User: The target is Coil containing protein.

Target sequence: MATEIKGESMIKVDLQKAKALAHGVRRAKRTEKFAPLDIKATIPGEAVEAENQRQVIRETDQAAQLLIDDAVDVDELKQTLNSL

Starting nanobody sequence: EVQLVESGGGVVQPGRSLRLSCAASGFTADNYIDHWVRQAPGKGLEWIGNISSGGSTNYNPSLKSLVTISRDDSTNTLYLQMNSLRAEDTAIYYCARMDIYYPSSDDYDDFDFYWGKGTLVTVSS

Predicted starting complex, target first:
Amino acid sequence: MATEIKGESMIKVDLQKAKALAHGVRRAKRTEKFAPLDIKATIPGEAVEAENQRQVIRETDQAAQLLIDDAVDVDELKQTLNSL
Amino acid sequence: EVQLVESGGGVVQPGRSLRLSCAASGFTADNYIDHWVRQAPGKGLEWIGNISSGGSTNYNPSLKSLVTISRDDSTNTLYLQMNSLRAEDTAIYYCARMDIYYPSSDDYDDFDFYWGKGTLVTVSS
């Protein structure tokens, strides 16, 4: 039985595709995290904390964008996706 | 075995609409995200949008008014509806699935990435 090379050559060939999907996931997660906070931002007494949490999400998203753009393999993309 | 097969591509006149299909088979994960991505000749990959296993959609803002992504869970088929097609929409269109796994050790989520072969859409007079 030949040991399959776990896509080392395929990962490097497909890295552009993986980055495109990772950015899609990043955008989707940001939207999902914002949705309940957008509601809380309309409620007196909850708006300040909601905006603080939205700012954390923006900063995490910006960092993830850079990490995905700079990734050199799929394992780095998986690490970034797990940080979201 | 797992498989993604796109269909519905072909030559279409500018201004027309086209619906692409992506049949998924052999997948067992309960959590996944389905994507459409395209690549025009000589260009990089352009993410079009996605739909989660829960039905939430997200779109590339530059394409949002032109496309709609849907899925029929009873047939495990992903769709891309494209309207008002233009020559710059000529591309190979790919569907992709990202299965999401939660391991019992809970070290971190794992992901499997699957790609279709693509279907060519040519928008030409």

Advisor: Every structure and binding outcome here is a computed prediction, not a measurement.

User: What happens on changing the binder's histidine 35 to tyrosine?

Advisor: Computed binding goes down. His35, in CDR1, rests against the target's Leu21, whereas the tyrosine variant cannot be placed reliably on the target. The larger ring may not fit there. The starting sequence remains the working design.

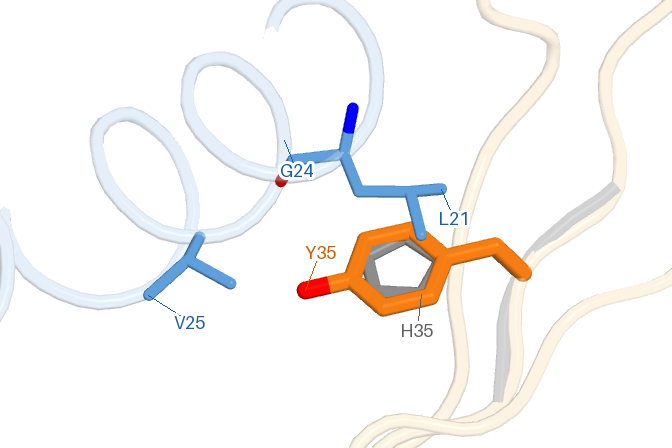
Histidine 35 (gray) to tyrosine (orange), overlaid on the earlier pose, with target Leu21, Gly24 and Val25 in blue. These views use one predicted model apiece and draw its polar contacts as dashes; the text counts only contacts that most of the models share.

User: What about isoleucine 33 to tyrosine?

Advisor: The modelled interface improves, and this becomes the working design. Ile33, also in CDR1, touches the target's Val25. Tyrosine keeps that contact and reaches target Ala28, suggesting that its long, flat ring covers more of the helix surface. The binder's Phe113 also gains contact with target Leu21.

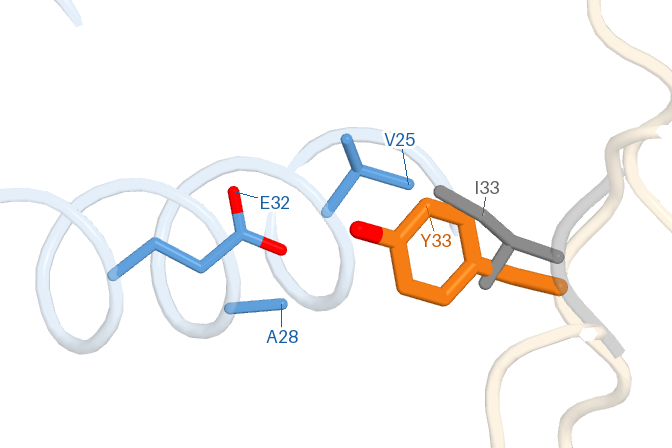
Isoleucine 33 to tyrosine, with target Val25, Ala28 and Glu32.

User: And arginine 97 to tyrosine?

Advisor: It ranks about the same, so Arg97 stays. Either side chain at this CDR3 position only grazes the target's Leu21. The pose shifts, bringing binder Met98 against target Leu21 and binder Phe113 against target Val13, while contacts with target Gln16, Val25 and Asn82 are lost. These gains and losses may offset each other.

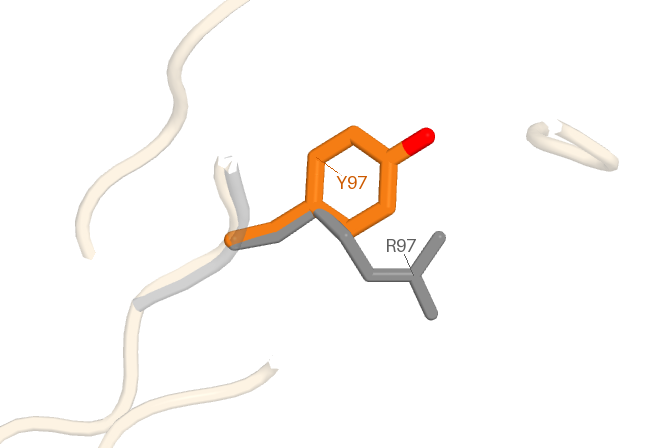
Arginine 97 to tyrosine, with the earlier binder overlaid on the new pose.

User: How does tyrosine 33 to histidine fare?

Advisor: This variant ranks worse than the working design. Tyr33 lies across the target's Val25 and Ala28, but histidine yields no dependable pose to compare. A smaller, more polar ring is plausibly a poorer cover for that nonpolar patch.

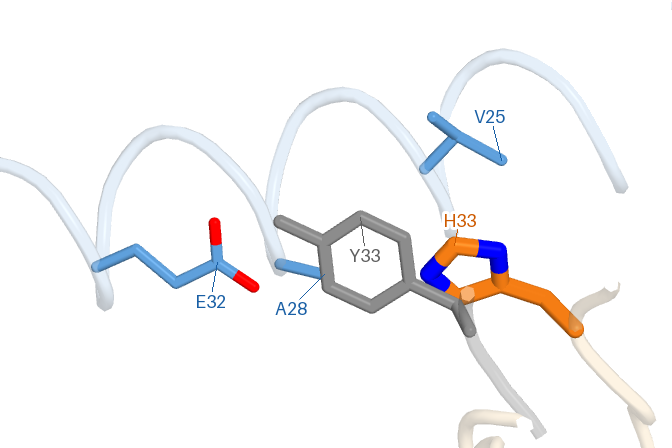
Tyrosine 33 to histidine, beside target Val25, Ala28 and Glu32.

User: And tyrosine 33 to alanine?

Advisor: Computed binding goes down, so Tyr33 is kept. The variant's placement is uncertain, but a lone methyl group is unlikely to span the target's Val25 and Ala28 as the ring does.

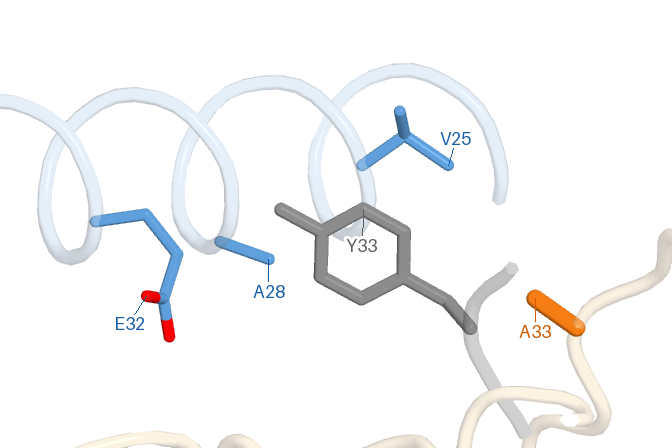
Tyrosine 33 to alanine, with target Val25, Ala28 and Glu32.

User: What does asparagine 58 to lysine do?

Advisor: The modelled interface deteriorates sharply, and the change is dropped. Asn58, in CDR2, sits against the target's Ala28, and with lysine no trustworthy arrangement emerges. One possible reason is that a long, positively charged side chain is unwelcome near the target's Arg27.

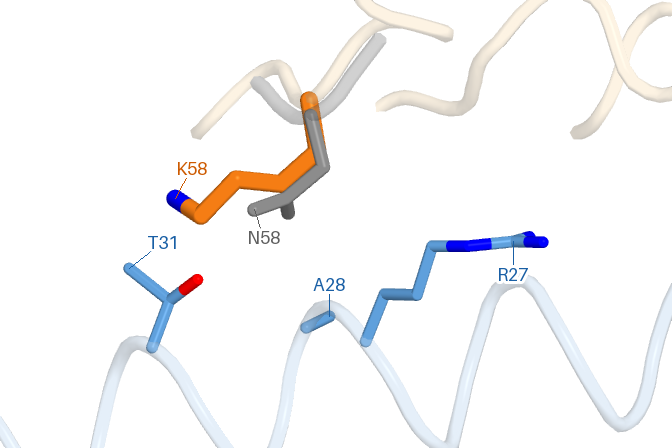
Asparagine 58 to lysine, near target Arg27, Ala28 and Thr31.

User: What about tyrosine 108 to serine?

Advisor: Computed binding holds steady, and Tyr108 stays. Both residues at this CDR3 position touch the target's Asn82, so the aromatic ring appears to add little that a small polar side chain cannot supply.

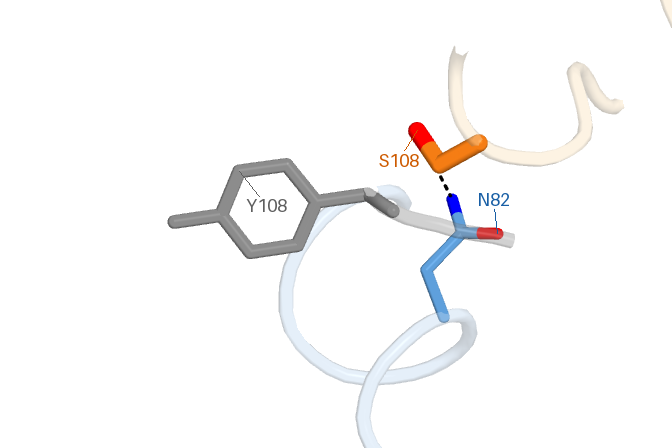
Tyrosine 108 to serine, with target Asn82.

User: How does asparagine 58 to valine fare?

Advisor: It ranks better, and Val58 joins the working design. Where asparagine touches only the target's Ala28, valine fits against Arg27, Ala28 and Thr31. Its compact, nonpolar branches probably suit the methyl groups of alanine and threonine and the hydrocarbon stem of arginine. Even charged and polar residues offer carbon surfaces for packing.

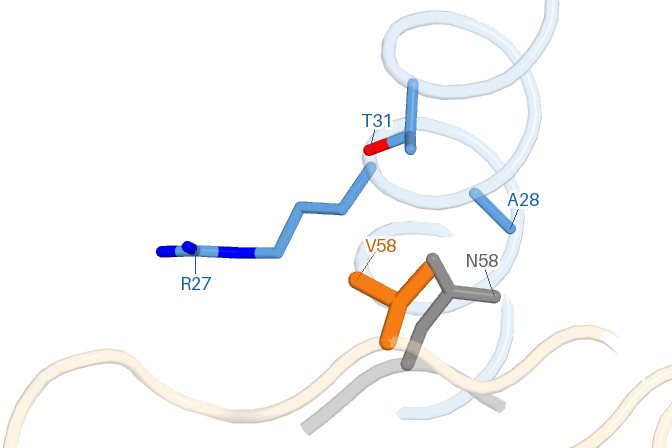
Asparagine 58 to valine, with target Arg27, Ala28 and Thr31.

User: And aspartate 109 to tyrosine?

Advisor: The ranking is essentially unchanged, so Asp109 remains. This CDR3 residue hydrogen-bonds to the target's Asn82 through its backbone, and tyrosine does likewise. That may be why such a different side chain matters so little.

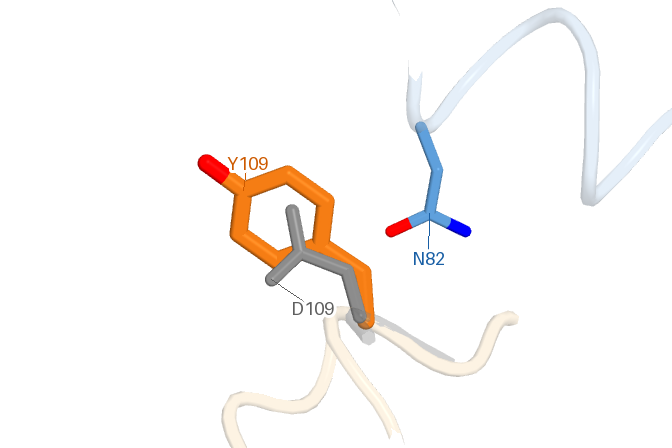
Aspartate 109 to tyrosine, beside target Asn82.

User: With Val58 in place, what comes of tyrosine 33 to isoleucine?

Advisor: Computed binding goes down steeply, and Tyr33 is retained. In the working design, tyrosine now hydrogen-bonds to the target's Glu32 as well as covering Val25 and Ala28. Isoleucine has no hydroxyl for that bond and only brushes Val25. Binder His35 also loses target Gly24, and binder Val58 loses target Thr31, suggesting that the tyrosine helps seat its neighbours.

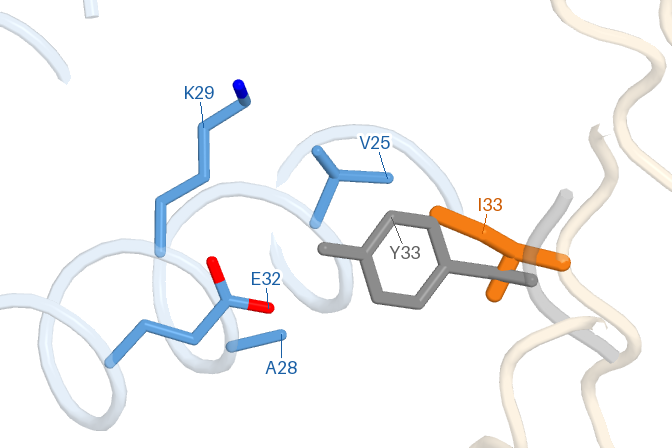
Tyrosine 33 to isoleucine, with target Val25, Ala28, Lys29 and Glu32.

User: What about methionine 98 to valine?

Advisor: Computed binding goes up, and Val98 is carried forward. Met98, in CDR3, contacts the target's Val25 and Leu81. Valine keeps Val25 and trades Leu81 for Leu21, while the binder's Leu45 loses contact with target Gln16. A short, less flexible side chain may settle more neatly onto the hydrophobic patch formed by target Leu21 and Val25.

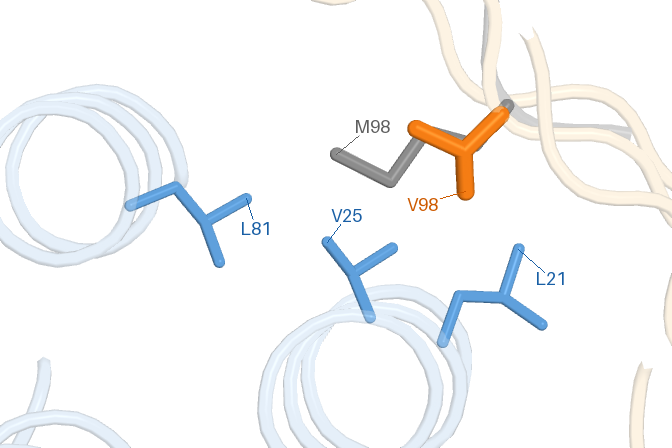
Methionine 98 to valine, with target Leu21, Val25 and Leu81.

User: What does tyrosine 108 to histidine do?

Advisor: The modelled interface is about as good as before, so the change is not adopted. Histidine makes only glancing contact with the target's Asn82, where tyrosine rests against it. The binder's Phe111 picks up contact with that same residue, perhaps compensating.

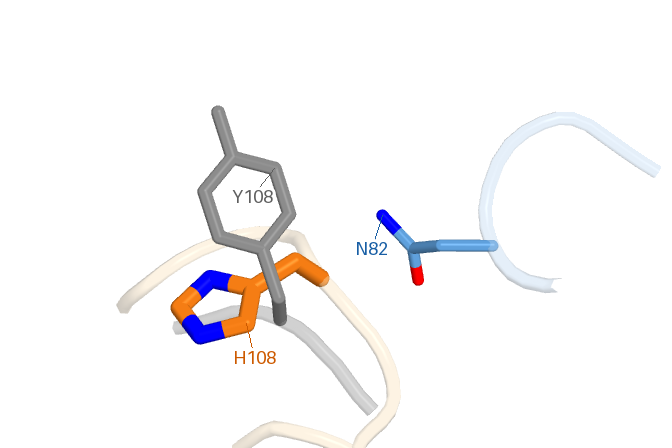
Tyrosine 108 to histidine, near target Asn82.

User: And aspartate 106 to serine?

Advisor: This variant ranks about level, and Asp106 stays. Neither residue at this CDR3 position makes a consistent contact with the target, so removing the charge probably leaves the interface with little to gain or lose.

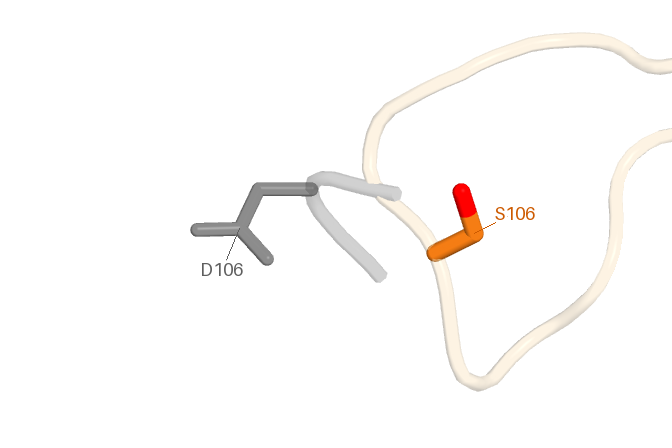
Aspartate 106 to serine, with the earlier binder overlaid on the new pose.

User: How about aspartate 109 to leucine?

Advisor: Computed binding stays about where it is, leaving the working design as it stands. Leucine preserves the backbone hydrogen bond to the target's Asn82, and its hydrophobic side chain finds no new partner.

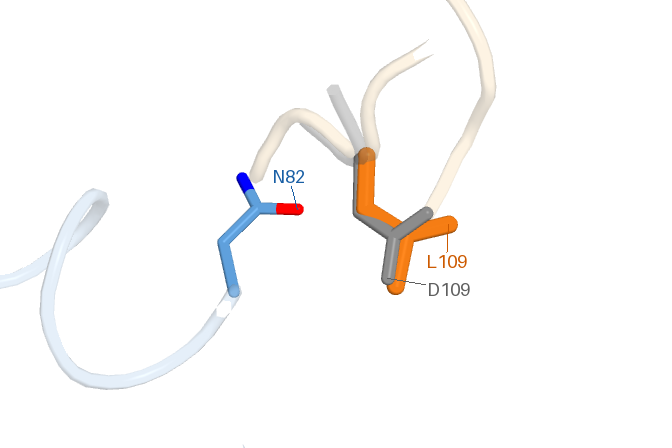
Aspartate 109 to leucine, with target Asn82.

User: What happens with histidine 35 to valine?

Advisor: The modelled interface deteriorates, so His35 stays. Histidine touches the target's Leu21 and Gly24, while valine reaches only Leu21. New packing by binder Leu45 on target Gln16, and by binder Asn50 on target Gly24, apparently does not make up for this. Since tyrosine also ranks worse here, histidine may have a suitable size and shape for the shallow space over the glycine.

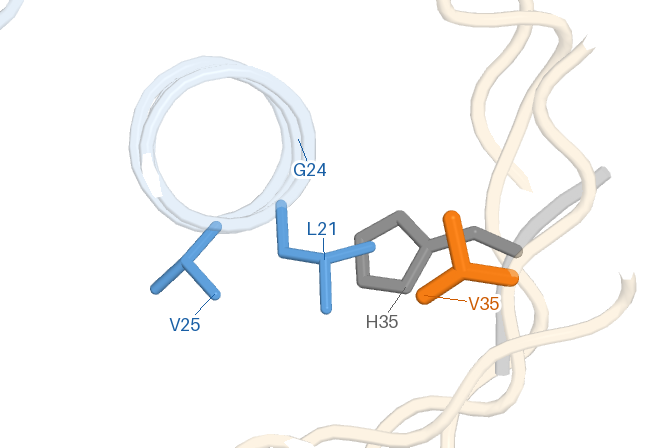
Histidine 35 to valine, with target Leu21, Gly24 and Val25.

User: And tyrosine 33 to asparagine?

Advisor: It ranks far worse and is set aside. Asparagine only skims the target's Val25, losing both the packing on Ala28 and the hydrogen bond to Glu32. Its amide can donate hydrogen bonds, but it seems too short to deliver one where the tyrosine does.

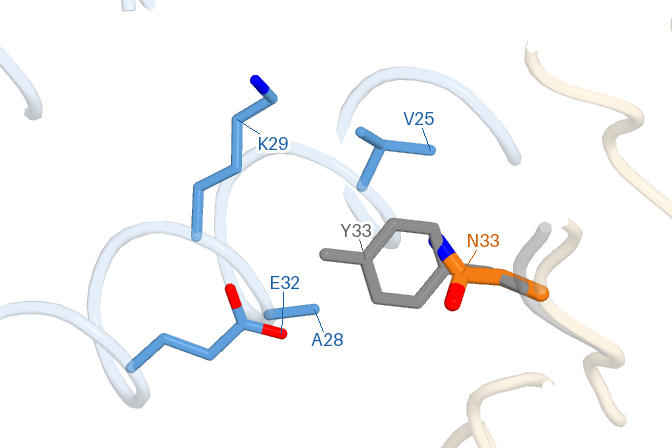
Tyrosine 33 to asparagine, with target Val25, Ala28, Lys29 and Glu32.

User: What about aspartate 109 to threonine?

Advisor: There is no appreciable shift in computed binding, and Asp109 is kept. Threonine retains the backbone hydrogen bond to the target's Asn82 and adds one from its side chain, while binder Phe111 also gains contact there. The contacts do not explain why these additions bring no benefit.

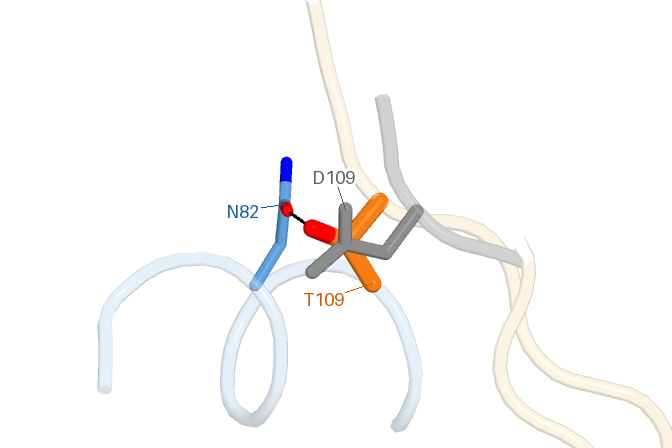
Aspartate 109 to threonine, beside target Asn82.

User: Which design ranks best overall?

Advisor: The working design combining isoleucine 33 to tyrosine, asparagine 58 to valine and methionine 98 to valine. It ranks far better than the start, although confidence in its predicted interface is moderate.

Its sequence: EVQLVESGGGVVQPGRSLRLSCAASGFTADNYYDHWVRQAPGKGLEWIGNISSGGSTVYNPSLKSLVTISRDDSTNTLYLQMNSLRAEDTAIYYCARVDIYYPSSDDYDDFDFYWGKGTLVTVSS

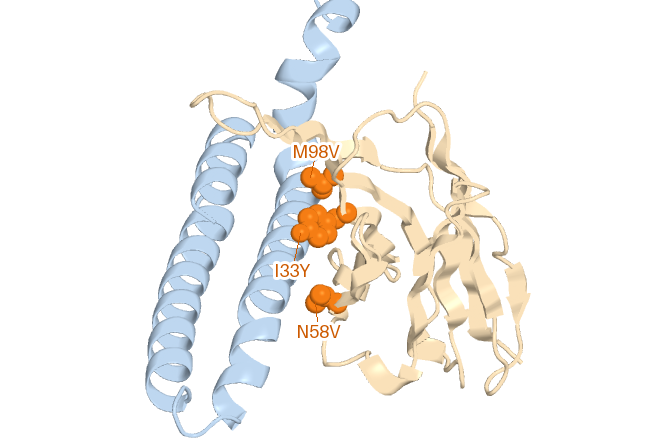
The whole final complex, with the target in pale blue, the binder in pale orange and the side chains that differ from the start as orange spheres.

User: What does this target want from a binder?

Advisor: The predictions favor close, largely nonpolar coverage of the target's helical face from Leu21 to Glu32. At binder position 33, they favor tyrosine, whose ring covers target Val25 and Ala28 while its hydroxyl reaches Glu32. Compact, hydrophobic valine suits binder position 58, against target Arg27, Ala28 and Thr31, and position 98, against target Leu21 and Val25. At binder position 35, the medium-sized histidine ring is preferred over target Leu21 and Gly24.

Other modelled contacts surround this core, though no variant tests them. The binder's framework Trp47 lies on target Gly24 and Arg27, and its Trp115 on target Lys17 and Leu21. In CDR3, Phe111 and Phe113 together cover target Ala18, Leu21, Val74, Lys78 and Leu81, and binder Asp110 forms a salt bridge with target Lys78.

Binder positions 97, 106, 108 and 109 tolerate the changes tried without gaining from them. The predictions favor avoiding shorter replacements for tyrosine at 33, lysine at 58, and either bulky tyrosine or small, branched valine at 35.